Filling a greasy groove edged with charge: a minibinder for a Fis-like protein

A shallow groove lined with nonpolar side chains, but edged by charged and polar ones, sets a binder two tasks at once. It must bury enough hydrophobic surface to hold on, and it must place its own charges where the rim can answer them. The target here is a putative Fis-like DNA-binding protein from Betaproteobacteria, and the binder is a minibinder of 75 residues. Every structure and every ranking described below was computed from modelled complexes of the two proteins; nothing was measured, and whether any of these designs truly binds is unknown.

Target sequence: MKTIPIAESVRANLQKYLDDLQGIPPTNLHAMLMAAVEKPLLEFVLERTGNNQSLASQWLGIHRNTLRKKMQEQDLLL

Starting binder sequence: PSPAERARDRQRRAARVLRAAANFLRGFPGDRRLSRRTRRLADAVQRGEGAPELELLRRRHGGPFSHIVAILREQ

Computed backbone of the complex, before any changes:
């Protein structure tokens, strides 16, 4: 299995985003990237824990209530 | 430039930011559903429409949607 270093992927995707802006200055890059990274992290852990939020929160190292809030923000709640 | 020309310029710039966000969502996090929704919103915003959907997405996802609202509200 072949993987891409995380830093390379982040730089490439941010560069593409800047190119698409065509000179419009970006704002909110920090929030945009953190939200984008968080969603696949939550999906990965929820998938592997069978949607067990207690176990998922343990894997993530965050409290269960925090996980629920993040799931709502990422449109992952039922 | 006239007020109508300024409004069209704001709409074009807002739509460009939305399309950039849609491409980012499809590429890096791989969220095709949100990417397609965002691209459809870009088309609506370029037509001067889409304010309710934009506000909903801004509240839920933040990031570039806040930037787009700021562009559309420039004087």

On the target, the nonpolar part of the site includes L21, I24, M32, L33, A36 and V37. Around it lie the basic K16 and K39, the acidic D20 and E73, and the polar N13, Q22 and N28. The starting binder addressed this surface mainly with its first helix. Its R13, R16, V17 and A20 lay near the target's L21 and I24 end, while its F24 and F28 reached the target's N13 and A36. In the loop that follows, the binder's P29 touched the target's A36, and its D31 formed a salt bridge with the target's K39. Each design below is compared with the parent sequence, meaning the best-ranked sequence up to that point.

The first design carried F24R, in the binder's first helix. It ranked far worse than the parent sequence, which was kept. F24 had packed against the target's N13, Y17, M32 and A36. With R24 the model gave no placement of the binder that could be trusted, so the new side chain's contacts cannot be described. A likely reason is that a charged arginine is a poor substitute for an aromatic ring beside nonpolar M32 and A36.

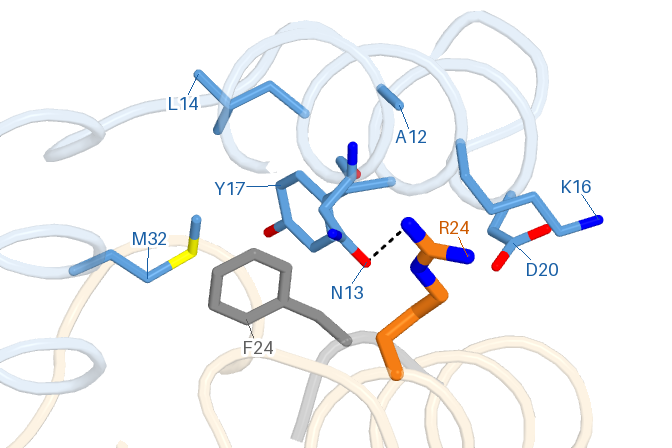
Close-up of F24R, with the old side chain in gray, the new one in orange and target residues including N13, Y17 and M32 in blue. Only one of the repeated predictions is pictured each time, with dashes for its possible hydrogen bonds; a bond that most other predictions lack is treated as absent in the text.

The next design carried G27D, near the end of the same helix. It was predicted to bind more tightly and became the new parent sequence. The contacts explain little of this: both G27 and D27 came only marginally close to the target's N13, and the binder's F24 lost its packing on the target's Y17. The new negative charge may have been helped by the basic K16 nearby on the target, though no salt bridge appeared in this model.

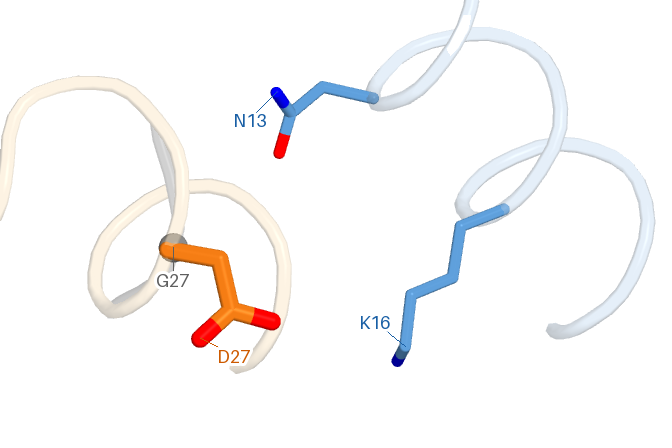
Close-up of G27D near target residues N13 and K16.

The design D27G/D31E returned position 27 to glycine and lengthened the acid in the loop. Its predicted affinity fell sharply, and the parent sequence stayed in place. G27 had no steady contact with the target. E31 kept the salt bridge to the target's K39 but no longer packed along that lysine. Elsewhere, the binder's F28 lost the target's S9, V10 and N13, while F24 regained Y17. With two mutations made together, this design cannot say which did the damage.

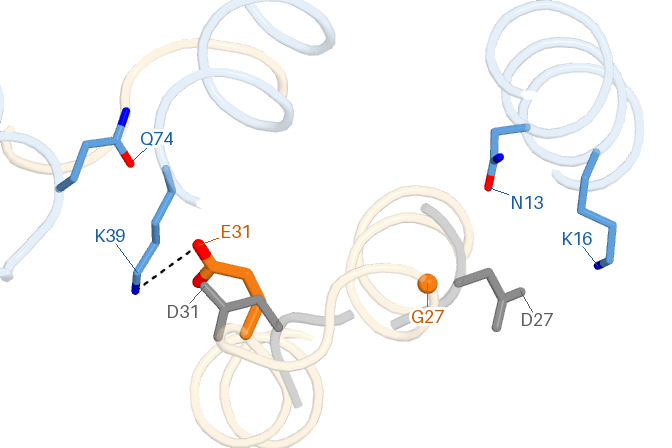
Close-up of D31E and D27G, with target residues N13, K16, K39 and Q74.

D31E was then made alone, with D27 left in place. It too was predicted to bind far more weakly, and was not carried forward. The contact changes matched those of the double mutant: the salt bridge to the target's K39 survived, the packing on it did not, and F28 again lost S9, V10 and N13. This shows that D31E was enough by itself to bring a large predicted loss. Glutamate has the same charge as aspartate but is longer, and that extra length probably disturbed the fit around the loop.

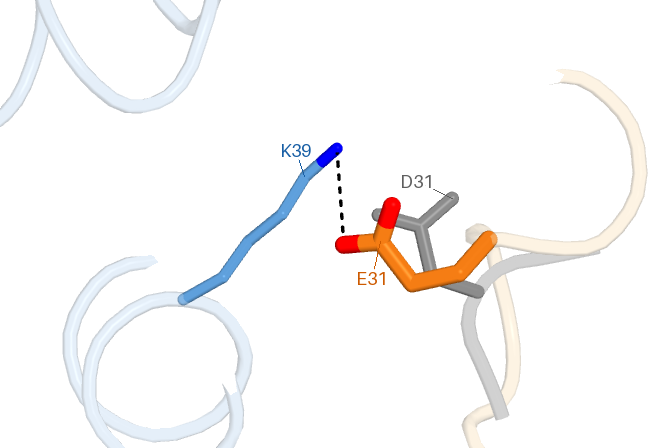
Close-up of D31E beside target residue K39.

F24L replaced the aromatic ring with a smaller, branched side chain. This design ranked far worse, so F24 was retained. The phenylalanine had packed on the target's N13, M32 and A36; L24 kept N13 and picked up Y17, but lost the other two. The binder's F28 also let go of S9 and V10, while P29 gained P40. Leucine is hydrophobic, so polarity is not the problem here; more probably it was too small to fill the space the ring had occupied.

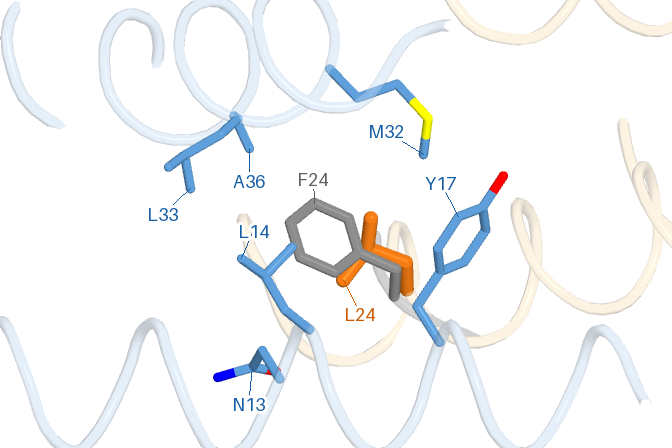
Close-up of F24L, with target residues including N13, Y17, M32 and A36.

F24W/F28H enlarged one aromatic residue and made the other more polar. Predicted affinity was essentially unchanged, and the parent sequence was kept. W24 held N13, M32 and A36 on the target and added L14 and Y17. H28 hydrogen-bonded to N13 and packed on N13 and A36, but gave up S9, V10, L33 and V37. The loop's contacts with the target's A36 and K39, made by P29 and D31, disappeared as well. Perhaps the larger tryptophan offset what the histidine lost, but the pair was not separated.

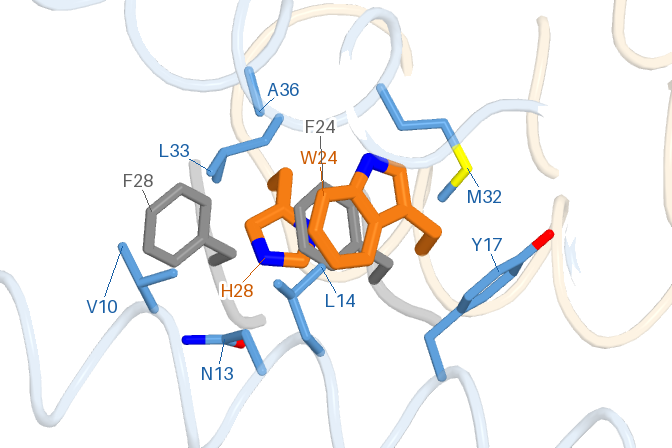
Close-up of F24W and F28H, with target residues including N13, Y17, M32 and A36.

A20S made a small change on the helix face toward the target's Y17, D20 and L21. The design ranked worse, and A20 stayed. The contacts alone would not have suggested this, since S20 kept all three neighbors and its side chain added a hydrogen bond to the backbone of D20. One possible cost is that of placing a polar hydroxyl in a tightly packed, partly nonpolar spot, which the new hydrogen bond may not have repaid.

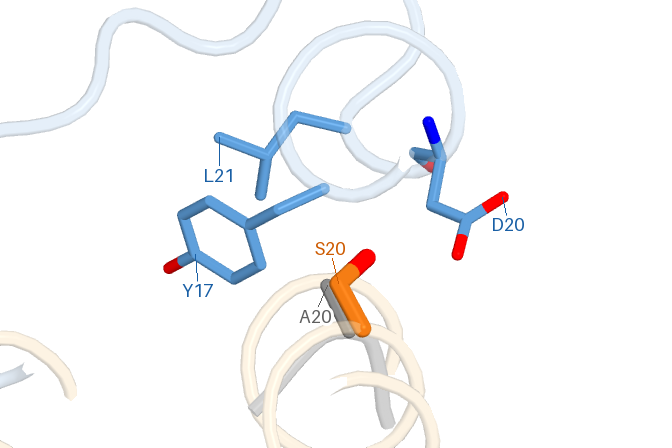
Close-up of A20S, with target residues Y17, D20 and L21.

R16Y exchanged a long, flexible, charged side chain for an aromatic one. Binding was predicted to diminish greatly, and the mutation was dropped. The binder's R16 had packed on the target's L21, Q22 and I24 and hydrogen-bonded to Q22. Y16 kept Q22 and I24 but lost L21 and the hydrogen bond, and D31 stopped packing on K39. The rigid, bulky ring may simply suit this place less well than a flexible chain.

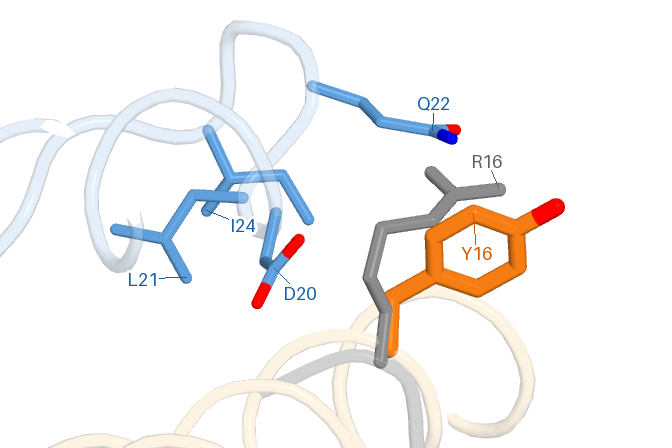
Close-up of R16Y, with target residues D20, L21, Q22 and I24.

R16L tested a shorter, uncharged side chain at the same position. It ranked about level with the parent sequence, which was therefore not replaced. L16 packed on the target's L21 and Q22, but lost I24 and the hydrogen bond to Q22. In the prediction, then, neither the positive charge nor that hydrogen bond seemed indispensable, perhaps because leucine could still cover the nonpolar L21.

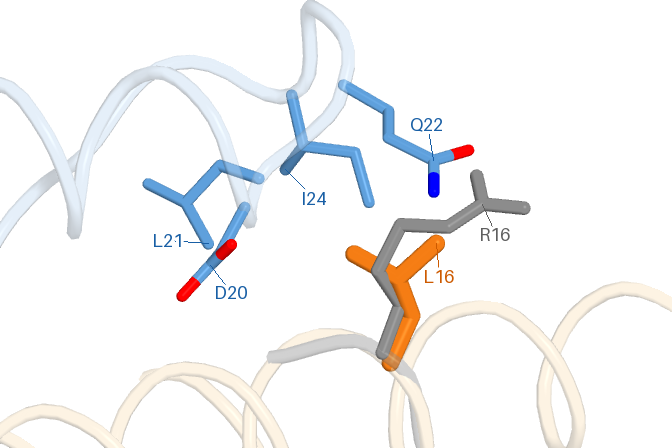
Close-up of R16L, with target residues D20, L21, Q22 and I24.

H61K/G63A changed two positions in a loop farther along the binder. The pair was predicted to boost binding, and this double mutant became the new parent sequence. H61 had made no steady contact, whereas K61 packed on the target's A35 and E73. A63 came only marginally close to N28, but the backbone of neighboring G62 now hydrogen-bonded to that residue. The packing of D31 on K39 was lost. Lysine's positive charge near the acidic E73 is a plausible source of the gain, although the two mutations were never tested apart.

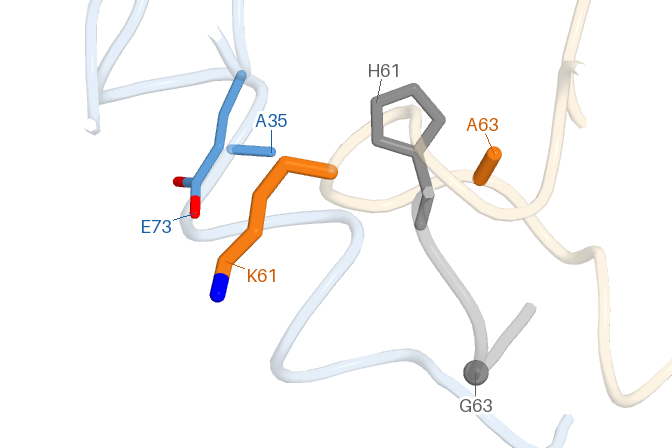
Close-up of H61K and G63A near target residues A35 and E73, with the old binder laid onto the new pose.

A21M/F28H put a longer hydrophobic side chain on the helix and a histidine at position 28. The design ranked far worse and was set aside. M21 packed on the target's Y17 and M32, where A21 had hardly reached Y17. H28 hydrogen-bonded to N13 and packed on it, but lost S9, V10, L33, A36 and V37. New contacts formed elsewhere, from F24 to Y17, P64 to A31 and H67 to N28, while K61 lost A35 and the backbone of G62 lost N28. The reduced hydrophobic contact at H28 may have contributed, but so may the bulk of M21.

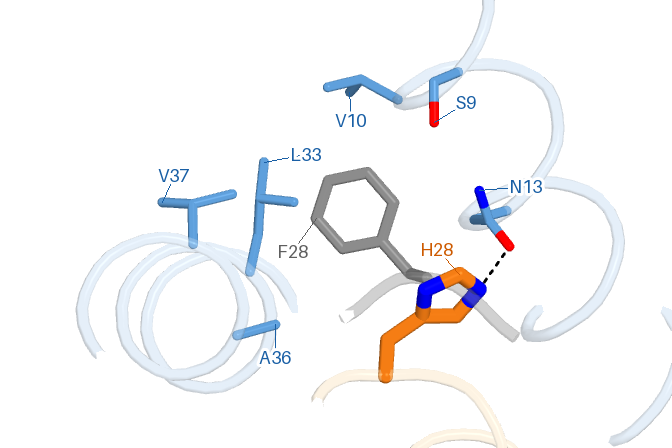
Close-up of F28H, with target residues including V10, N13, L33 and A36.

V17I/P29A paired a slightly larger helix residue with a smaller loop residue. Predicted affinity fell, and neither mutation was kept. I17 held the target's I24 but lost L21; A29 still packed on A36. Farther away, F24 lost A36, K61 lost A35 and the backbone of G62 lost its hydrogen bond to N28, against a gained salt bridge between the binder's R60 and the target's D75. Small losses at several places may have added up, and the share of each mutation is unknown.

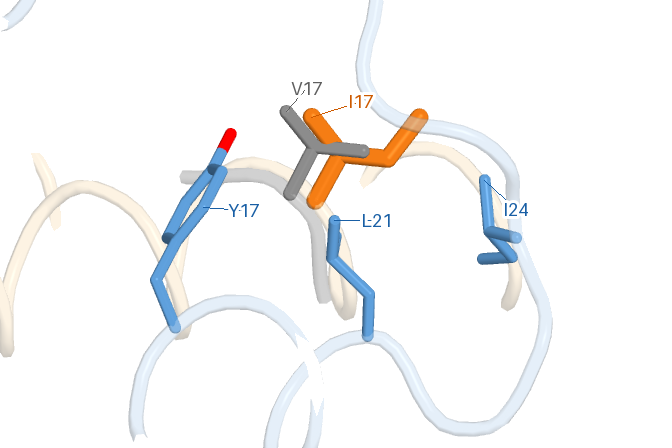
Close-up of V17I, with target residues Y17, L21 and I24.

R26I/D27E altered two neighboring charged residues. The design was predicted to bind far more weakly, and the parent sequence stood. In that parent, the binder's R26 lay near the target's K16, a like charge, while D27 formed a salt bridge with the same lysine. I26 made no steady contact, and E27 lost the salt bridge, coming only marginally close to N13. The whole binder shifted: F28 lost S9 and V10 and K61 lost A35, while F24 gained Y17 and P29 gained P40. Losing the salt bridge is a reasonable suspect, but the two mutations cannot be disentangled.

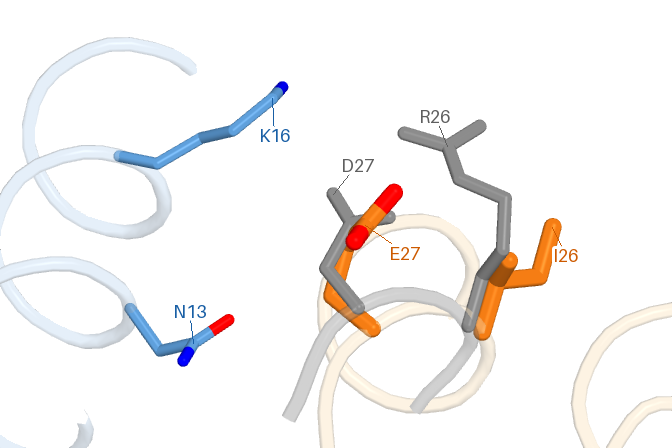
Close-up of D27E and R26I, with target residues N13 and K16.

R16Y was made again, this time in the newer parent sequence. Once more it ranked far worse, and R16 remained. Here Y16 kept the packing on L21, Q22 and I24, and even the hydrogen bond to Q22, so lost local contacts cannot be the explanation. The changes lay elsewhere: K61 lost A35 and E73, the backbone of G62 lost N28, and F24 gained Y17. The tyrosine's bulk may have nudged the binder away from its better placement.

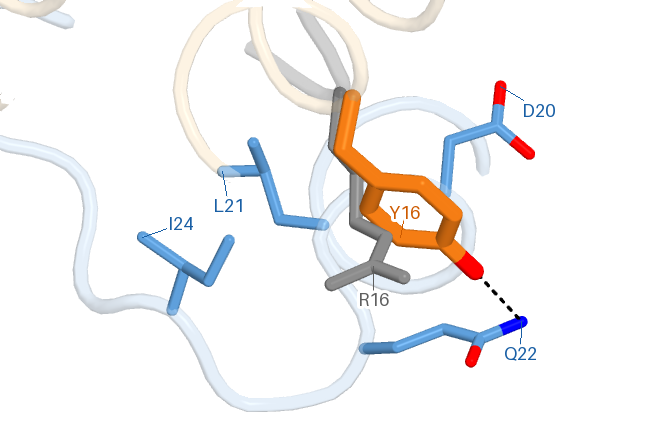
Close-up of R16Y in the newer parent sequence, with target residues D20, L21, Q22 and I24.

V17F/F24M enlarged one hydrophobic residue and replaced the aromatic ring at another. The design was predicted to bind much more weakly, and was not adopted. F17 kept L21 and I24 and added P26, but M24 made only marginal contact with its surroundings, from N13 to A36. The binder shifted, F28 lost S9 and V10, and K61 lost A35; N23 gained packing on D20. Methionine's lack of a ring may have weakened the hold at position 24, though V17F could share the blame.

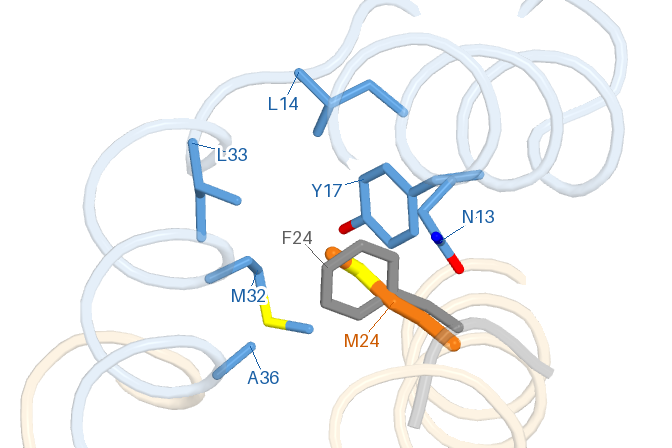
Close-up of F24M, with target residues including N13, Y17, M32 and A36.

P29V changed the loop residue that touches the target's A36. It ranked worse, so the proline was kept. V29 still packed on A36, and the only recorded loss was F28's contact with V37. That is a thin explanation. Proline's ring restricts the backbone, and losing this stiffness may have loosened the turn that follows the helix.

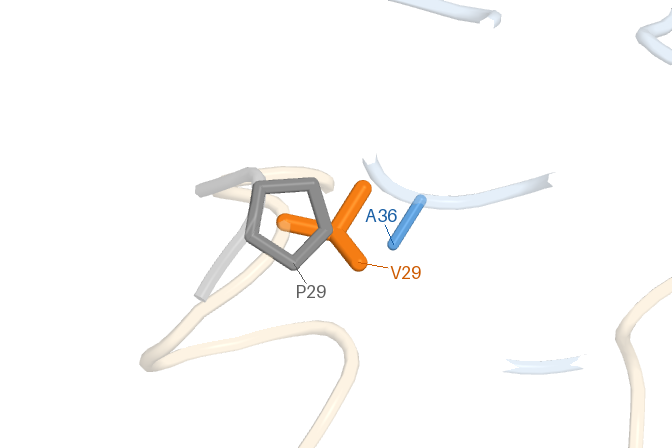
Close-up of P29V beside target residue A36.

R59L removed a positive charge from the binder's third helix. Its predicted affinity dropped by a wide margin, and R59 stayed. R59 had come only marginally close to the target's E73, and L59 had no steady contact at all. K61 lost A35 and the backbone of G62 lost N28, while F24 gained Y17. Loss of a positive charge near an acidic residue points in the right direction, but the contacts do not account for so large an effect.

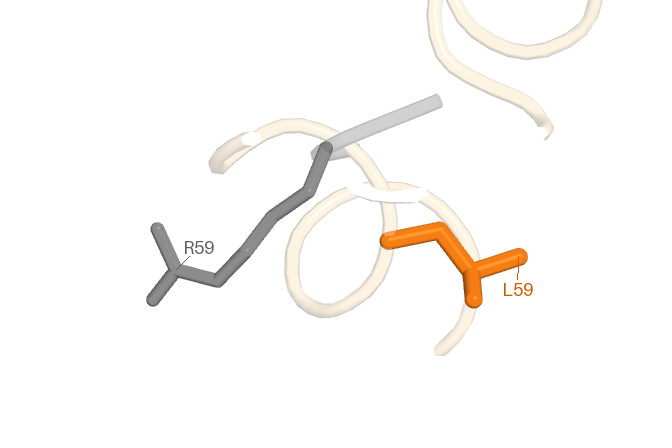
Close-up of R59L, with the old binder laid onto the new pose and no target residue close enough to be drawn.

P29W placed a large aromatic side chain in the loop. The design ranked far worse, and the parent sequence was retained. W29 packed on A36 and added A35, so it gained contact locally. Its neighbors paid: F24 exchanged A36 for Y17, F28 lost V37 and K61 lost A35. The tryptophan was probably too large to fit without displacing them.

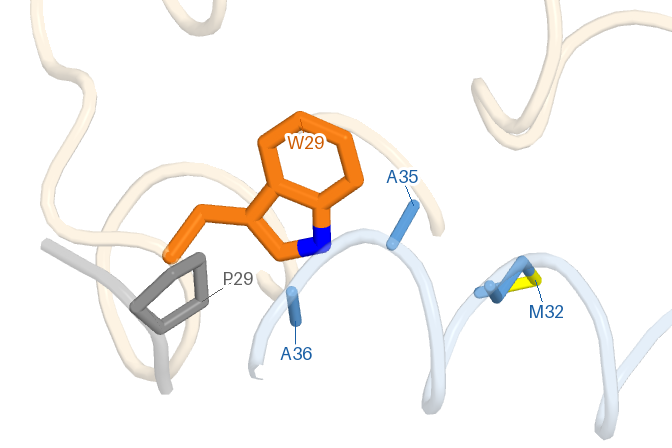
Close-up of P29W, with target residues M32, A35 and A36.

The best-ranked design was therefore the parent sequence carrying G27D, H61K and G63A, predicted to bind far more tightly than the starting binder.

Best-ranked binder sequence: PSPAERARDRQRRAARVLRAAANFLRDFPGDRRLSRRTRRLADAVQRGEGAPELELLRRRKGAPFSHIVAILREQ

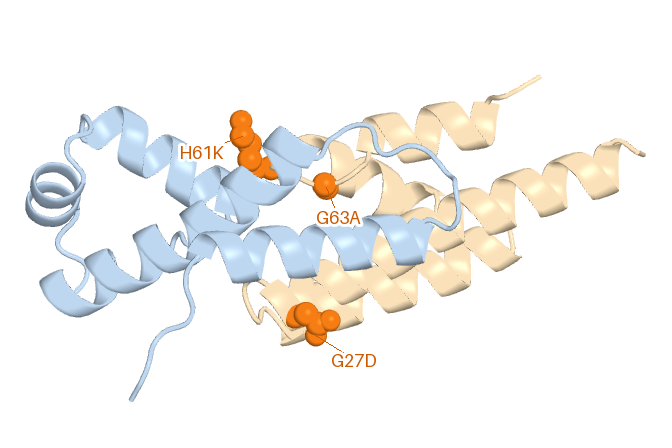
The whole complex of the best-ranked design, with the target in pale blue, the binder in pale orange and the side chains that differ from the start as orange spheres.

What the predictions favor is a helix that fills the groove with well-fitted hydrophobic side chains, with charges set at the rim. Position 24 carries much of this interface and seems to need an aromatic ring: arginine and leucine each ranked far worse, as did methionine alongside V17F, while tryptophan held level, though only together with F28H. Phenylalanine at position 28 makes the broadest hydrophobic contact, but histidine there was tested only in pairs, with mixed results. Position 20 favors a small, nonpolar alanine over serine. Position 16 accepts arginine or leucine but not tyrosine, which failed in both parent sequences.

Around the rim, an acid is favored at position 27, near the target's K16, and aspartate rather than glutamate at position 31, facing K39. On the other side, R59 is worth keeping, and lysine at 61 with alanine at 63 is favored as a pair. Proline at 29 outranked valine and tryptophan, and probably alanine, which was tried only with V17I. The main things to avoid are a charge in the nonpolar groove, extra bulk where the fit is already close, and the assumption that a new contact or hydrogen bond must pay for itself: S20, W29 and the second Y16 all kept or gained local contacts, and all ranked lower.